# Designing a minibinder for a DUF3305 domain-containing protein

The target is a DUF3305 domain-containing protein from Gammaproteobacteria.

Target sequence: MKDRFPVSVIIERRSYPDKAWMLDSWSAIGVLPVEAQAAIVSCSSIYQSEDSEQFLYEGYCIELFQDDAESYYANLTGRNPGVFVICEHEEDEDGDEDRDEGEGGTFRPLLVTLSYDEMASYIEVDTPVFDLPIPPPVYDWVEKWVLDNYQPEKKHKRARQKWADNTWKPLRRPVGS

Starting binder: MRYDRSREDQFRYLRQRIRVIAYKNGLPLPPPFRTSDDIEEVVREHREYFPEDVLELFERLFR

Folding the sequences together gives this model.
């Protein structure tokens, strides 16, 4: 059973050059399947115009955890199944006086999840979250996983701490099914 | 489970797949404000760069 799905993320920056009082806005606008997860997170500028730029972030994956199976099921059976991108503003590069050396990529994905519960916990602390239409191959993958791993029963008993479960990220995964 | 994805969502997904593949292979990138006509040309002229799942969705949306 494969518990990881490699993805890339598209981040967009929009600027408003005719409205000096408006700051740039940042969003996640896409999640795409990839064949293998890159070992290192990277950011590439893949499009630029006068008022927008798009960045491809690689090195991410979606991970599934048994404890979140009910959340995945609720997502998939809801009205608009989604993939959730959790992002952060990153202010690195202090020590720069000007923006001459500043770079793009100041807004980046932290993780990509299919769990409503995980998404909600980030919203509660005001972390930027983007709810996007779930990509078709991701939907097919998590649907099969849920059918294999989720038993819709009453599980509102007191639960043990997750880290006691030994759910460990795989050291290495082949691409594909 | 049944999931009915809108035509707009499918087209947006397809466009994003095509733009990234084109970027990585040095193909011409369509302008972002152009619609289906721009990605149609890239795909038809460079079919060998696109995986079968992209081509199947492309044919379904551009039929």
């Amino acid at each position: 059973m494969k518990d990881r799905f490699p993805v890339s993320v598209i981040i967009e920056r929009r600027s408003y050059p005719d409205k000096a009082w408006m700051l740039d806005s940042w969003s996640a606008i896409g999640v795409l399947p990839v064949e293998a997860q890159a070992a290192i997170v990277s950011c590439s500028s893949i499009y630029q115009s006068e008022d927008s730029e798009q960045f491809l972030y690689e090195g991410y994956c979606i991970e599934l955890f048994q404890d979140d199976a009910e959340s995945y099921y609720a997502n998939l059976t809801g009205r608009n199944p989604g993939v959730f991108v959790i992002c952060e503003h990153e202010e690195d590069e202090d020590g720069d006086e000007d923006r001459d050396e500043g770079e793009g990529g100041t807004f980046r994905p932290l993780l990509v999840t299919l769990s409503y519960d995980e998404m909600a916990s980030y919203i509660e602390v005001d972390t930027p979250v983007f709810d996007l239409p779930i990509p078709p191959p991701v939907y097919d993958w998590v649907e099969k996983w849920v059918l294999d791993n989720y038993q819709p029963e009453k599980k509102h008993k007191r639960a043990r701490q997750k880290w006691a479960d030994n759910t460990w990220k795989p050291l290495r995964r082949p691409v594909g099914s | 489970m049944r999931y009915d994805r809108s035509r707009e969502d499918q087209f947006r997904y397809l466009r994003q797949r095509i733009r990234v593949i084109a970027y990585k292979n040095g193909l011409p990138l369509p302008p972002p404000f152009r619609t289906s006509d721009d990605i149609e040309e890239v795909v038809r002229e460079h079919r060998e760069y696109f995986p079968e799942d992209v081509l199947e969705l492309f044919e379904r949306l551009f039929r």

Every structure and binding effect here comes from computation, not experiment.

## Design 1

In the starting binder, our first baseline, M1 touches target L76, T77, E143, V146 and L147; Y13 touches target L32, P33, P135 and P136; and P32 touches target Y47. What do M1→L, Y13→R and P32→I do?

Prediction: The modelled interface deteriorates sharply, leaving no reliable pose. Placing a charge against leucine and prolines at position 13 is one possible cause.

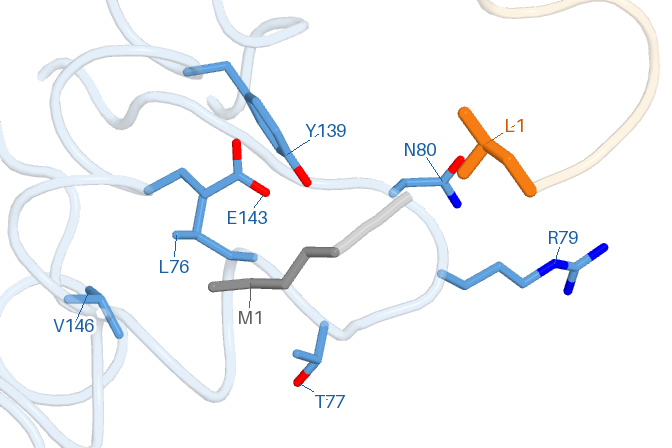
M1→L overlaid near target L76, T77 and E143, with the old side chain gray, the new orange and target residues blue. Here and below, any dashes link polar atoms that lie close in one sampled model; only those that persist from model to model count as bonds in the text.

## Design 2

Binder D9, in the first helix, rests against target P133. How does D9→N fare?

Prediction: Modelled binding becomes much weaker. N9 still touches P133, but binder M1 loses target L76, T77 and its backbone hydrogen bond to E143. The negative charge may matter, though the local contacts do not show why.

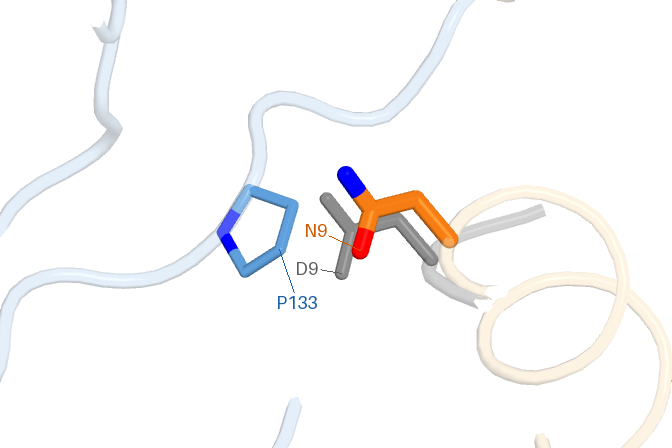
D9→N beside target P133.

## Design 3

Binder R5 touches target P136, Y13 covers the leucine–proline patch, R19 grazes target Y47, and Y23 lies on target S44 and I46. What follows from R5→Y, Y13→L, R19→T and Y23→E?

Prediction: The modelled interaction gets far weaker, with no dependable placement. Removing two aromatic rings from the helix may cost packing, but no substitution is isolated.

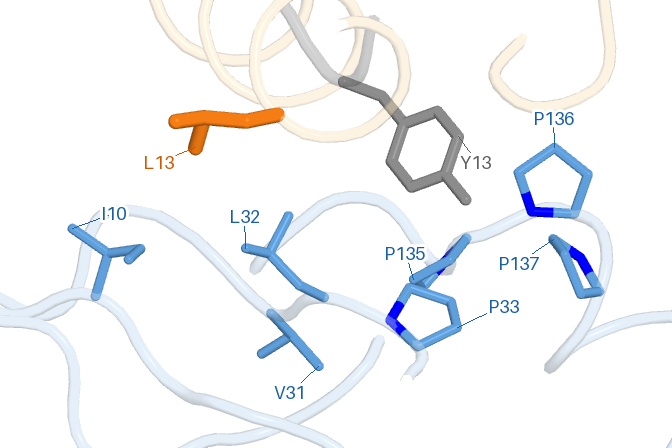
Y13→L near target L32, P33, P135 and P136.

## Design 4

Binder M1 lies against target residues including L76 and E143, D9 against P133, and Y23 against S44 and I46. What about M1→Y, D9→F and Y23→Q?

Prediction: These are expected to impair binding severely. The binder's position is too uncertain for contacts to explain the loss.

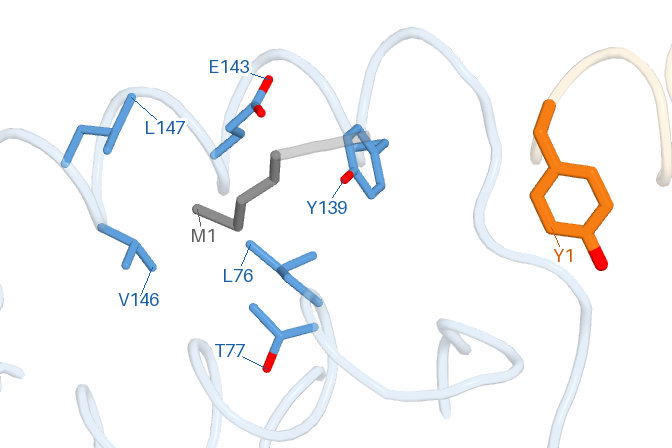
M1→Y overlaid near target L76, Y139 and E143.

## Design 5

Binder Y13 and R17 share target L32 and P33, L29 brushes target I46, and P32 meets target Y47. How does the binder respond to Y13→F, R17→H, L29→F and P32→L?

Prediction: The modelled interface deteriorates greatly, and no trustworthy pose emerges. Position 13 keeps its ring, so that alone cannot secure this combination.

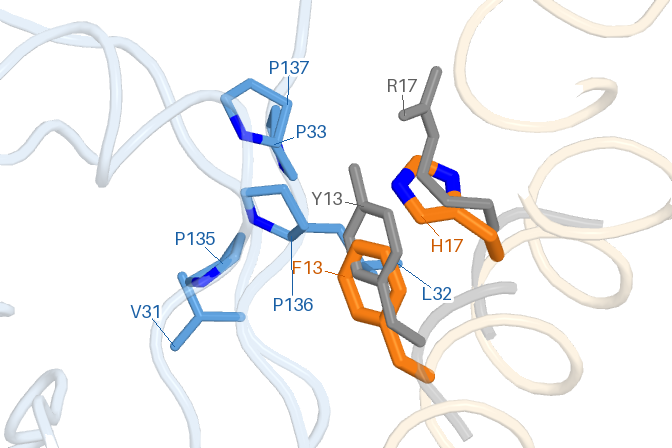
Y13→F and R17→H near target L32, P33 and P136.

## Design 6

Binder F11 and E40 have no lasting target contacts, while R19 grazes target Y47. What do F11→L, R19→T and E40→R do?

Prediction: The modelled interface improves, and all three enter the baseline. T19 brushes target I46, while L11 and R40 remain uninvolved. Binder Y3 gains a hydrogen bond to the target I134 backbone, although R12 loses its bond to target I29 and M1 leaves target V146. The gain may be indirect.

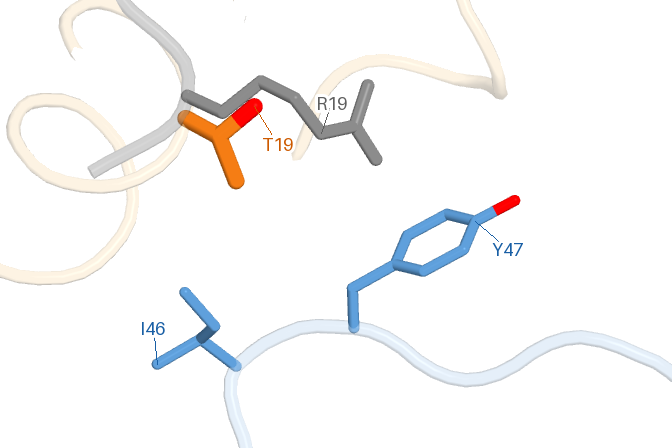
R19→T beside target I46 and Y47.

## Design 7

Binder Q16 packs against target I10 and L32 and hydrogen-bonds to the target I29 backbone. What happens with Q16→N, one carbon shorter?

Prediction: This design is predicted to bind more tightly and becomes the baseline. N16 preserves all three interactions. Binder T19, V20 and L29 gain packing on target I46, I10 and Y47, respectively, while binder R5, R17 and P32 each lose a contact. The shorter amide probably lets the helix settle closer to the target's strands.

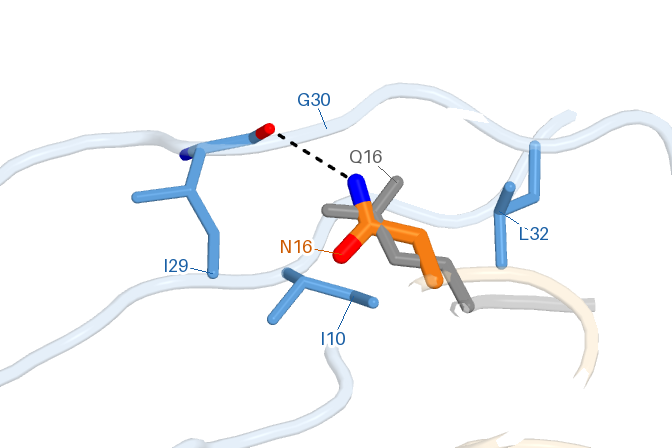
Q16→N among target I10, I29, G30 and L32.

## Design 8

Binder T35 sits in a loop without steady target contact. What is the effect of T35→S?

Prediction: The modelled interaction gets weaker. S35 also stays off the target, and binder Y3 even gains packing on target I134, so the contacts leave this unexplained.

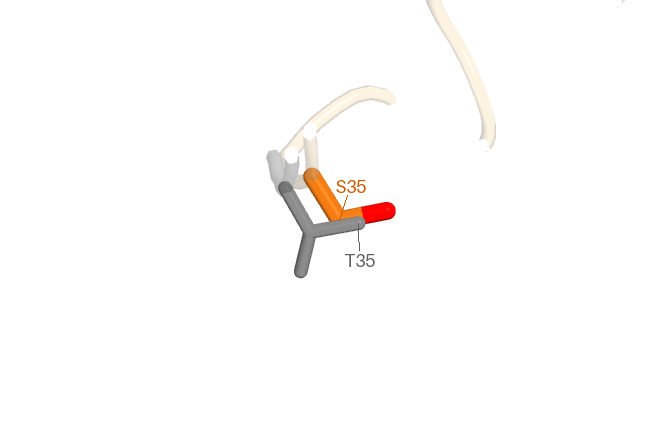
T35→S, with no target residue close enough to draw.

## Design 9

Binder M1 now touches target L76 and E143, R2 grazes target Y139, and R5 contacts target P133 and I134, hydrogen-bonding to the latter's backbone. Binder E59 has no steady partner. How do M1→S, R2→S, R5→M and E59→D fare?

Prediction: The modelled interaction gets stronger, and all four join the baseline. S1 only brushes E143, and S2 and D59 lack stable contacts. M5 packs against target P136, and binder Y3 adds packing on I134. These nonpolar contacts may outweigh those lost, though no single substitution can take the credit.

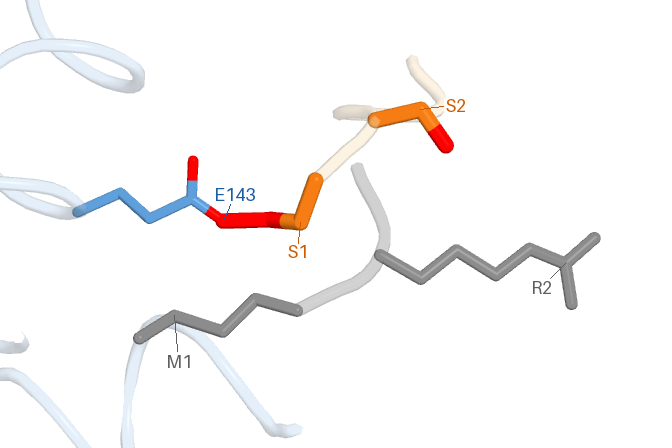
M1→S and R2→S overlaid near target E143.

## Design 10

Binder S1 brushes target E143, T19 packs against target I46, and S36 has no regular target contact. What results from S1→Q, T19→R and S36→E?

Prediction: The design is predicted to bind more weakly. Q1 grazes target Y139, E36 stays clear, and R19 trades I46 for a hydrogen bond and packing with target Q54. Binder R12 and V20 lose target P133 and I10, respectively. The new bond may not repay the lost packing.

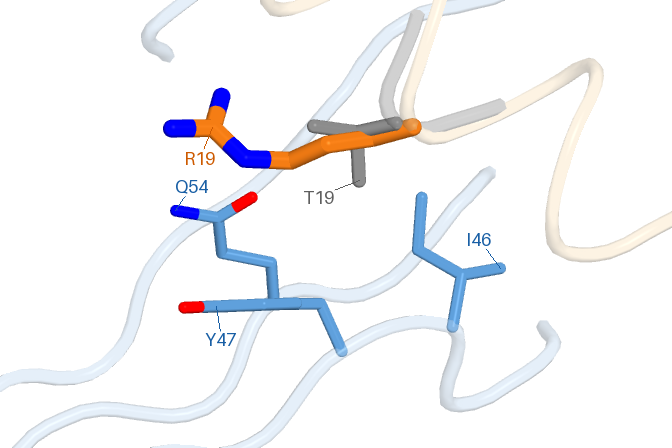
T19→R near target I46, Y47 and Q54.

## Design 11

Binder R12 touches target P133, R17 touches target L32, and Y23 spans target S44 and I46. What do R12→V, R17→Y and Y23→Q do?

Prediction: A large deterioration of the modelled interface follows. Y17 adds target P33, but V12 merely grazes target I29, Q23 keeps only I46, and binder V20 loses target I10. Thinner packing along the helix is a plausible cause.

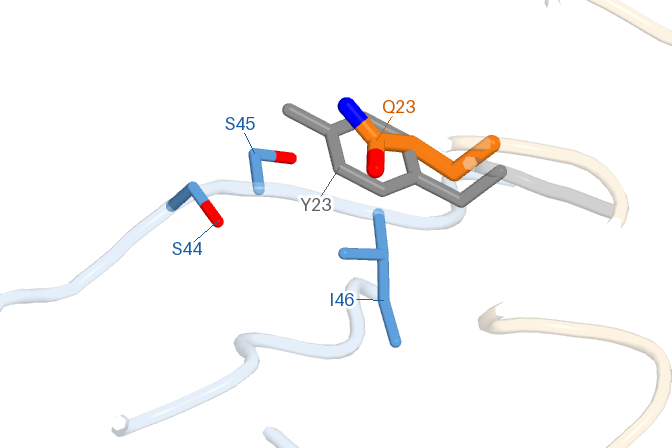
Y23→Q beside target S44, S45 and I46.

## Design 12

Binder Y3 hydrogen-bonds to the target I134 backbone and packs against target I134, P136 and Y139. Binder V20 meets target I10, L32 and L56, while P32 skims target Y47. What about Y3→V, V20→L and P32→F?

Prediction: Modelled binding is much weaker, with no reliable pose. Valine cannot supply tyrosine's side-chain hydrogen bond, and leucine may crowd position 20.

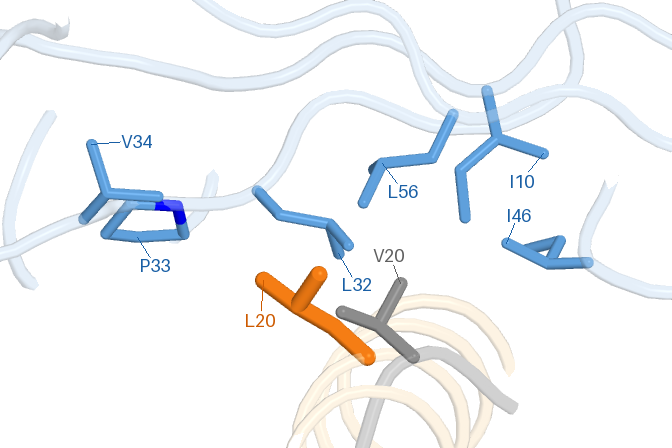
V20→L among target I10, L32 and L56.

## Design 13

Binder N16 touches target I10 and L32 and bonds to the target I29 backbone. How does N16→F compare?

Prediction: It is predicted to impair binding greatly. F16 packs against target I10, I29, G30 and L32, but the hydrogen bond disappears. Binder R17 gains target P33, while R12, T19 and V20 each lose packing. The ring probably props the helix away and deprives the target backbone of a polar partner.

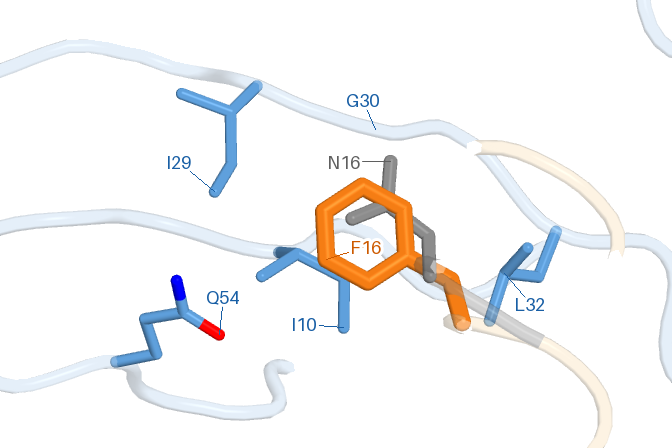
N16→F among target I10, I29, G30 and L32.

## Design 14

Binder R12 leans on target P133. What does R12→K do?

Prediction: The modelled interaction is essentially unchanged, and the baseline keeps R12. K12 has no steady target contact, suggesting that this packing contributes little.

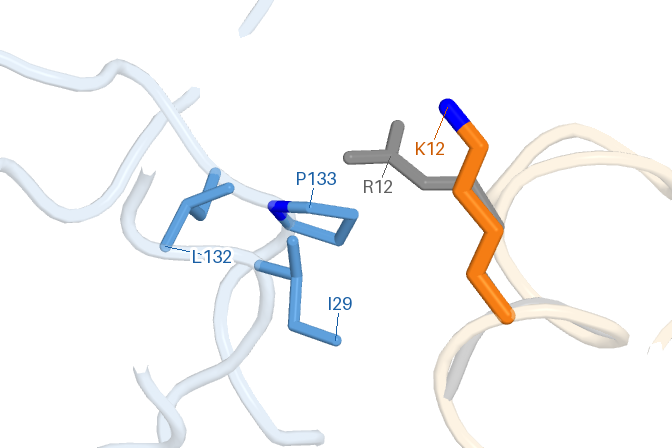
R12→K near target I29, L132 and P133.

## Design 15

Binder Y3 bonds to target I134, D9 touches target P133, and V20 sits against target I10, L32 and L56. What follows from Y3→M, D9→R and V20→W?

Prediction: The modelled interface deteriorates severely, with no credible placement. The lost hydroxyl, reversed charge and added bulk could each contribute.

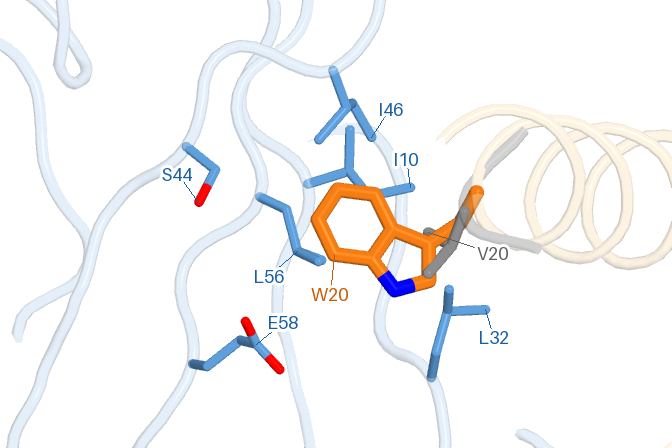
V20→W overlaid near target I10, L32 and L56.

## Design 16

Binder Y3 bonds to target I134, Y23 covers target S44 and I46, and K24 forms a salt bridge with target E58. How do Y3→F, Y23→W and K24→F fare?

Prediction: The binder is expected to bind far more weakly, in a different pose. F3 has no steady contact, W23 meets target P128, and F24 meets target S25, W26, H89 and F107. Losing two polar links may release the original arrangement.

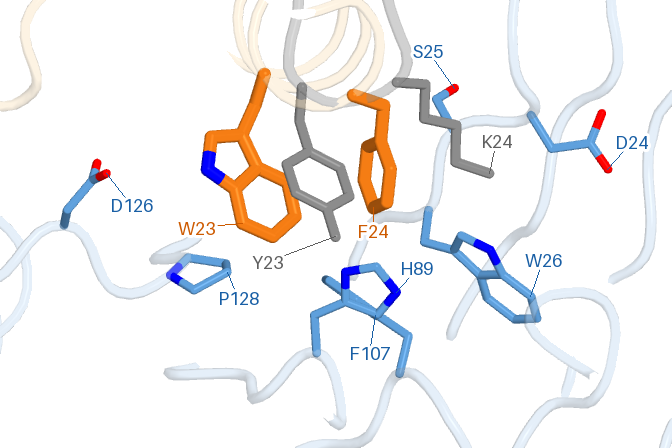
Y23→W and K24→F overlaid near target W26, H89, F107 and P128.

## Design 17

Binder S1 brushes target E143, Y3 bonds to target I134, K24 pairs with target E58, and P32 skims target Y47. What happens with S1→V, Y3→F, K24→W and P32→K?

Prediction: The modelled interaction gets much weaker and the pose changes. V1 and F3 lack steady contacts, and the K32 backbone bonds to Y47. W24 occupies target L32, P33, P136 and P137, much of binder Y13's former patch. The same two polar links are gone, suggesting that they help orient the binder.

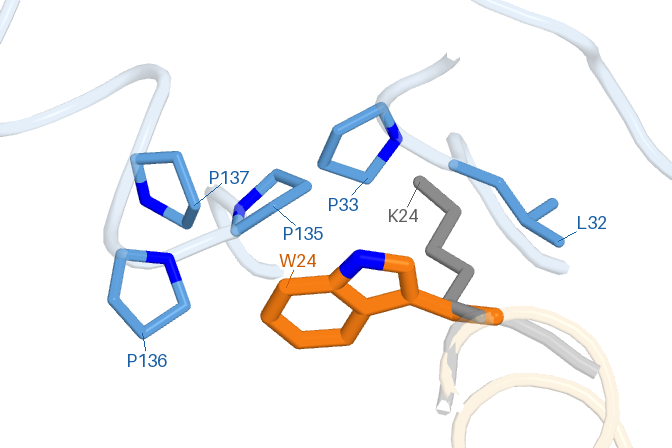
K24→W overlaid near target L32, P33, P136 and P137.

## What this target wants

Design 9 is the best overall, with a confidently modelled interface and far stronger predicted binding than the start. It carries M1→S, R2→S, R5→M, F11→L, Q16→N, R19→T, E40→R and E59→D.

Final binder: SSYDMSREDQLRYLRNRITVIAYKNGLPLPPPFRTSDDIREVVREHREYFPEDVLELFDRLFR

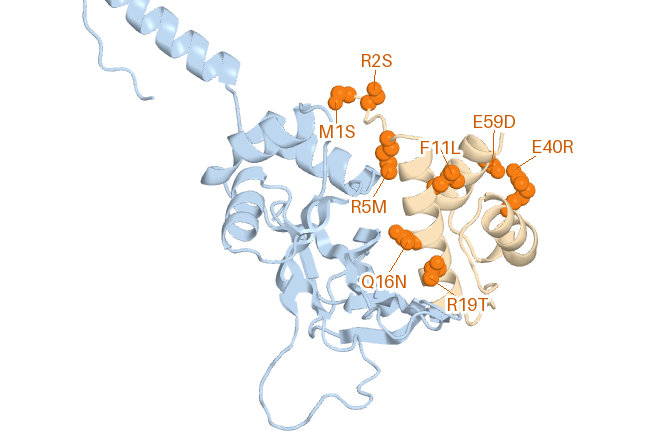
The final complex, with the target pale blue, the binder pale orange and side chains that differ from the start as orange spheres.

The predictions favor a binder helix with a small amide at 16, bonding to the target I29 backbone, and aspartate over asparagine at 9. Single substitutions support both choices, and show that 12 accepts arginine or lysine.

Other preferences rest on contacts and grouped substitutions. Binder Y13 covers the target's leucine–proline patch, compact V20 fits against target I10, L32 and L56, and T19 and Y23 cover target I46. Binder Y3 supplies a hydrogen bond to target I134, M5 packs on target P136, and positive K24 pairs with target E58. The binder loop from L29 to F33 adds packing and backbone bonds to target Y47.

The predictions argue against a ring at 16, serine at 35, and combinations that enlarge V20, replace Y13 or Y23, or remove the polar groups of Y3 and K24.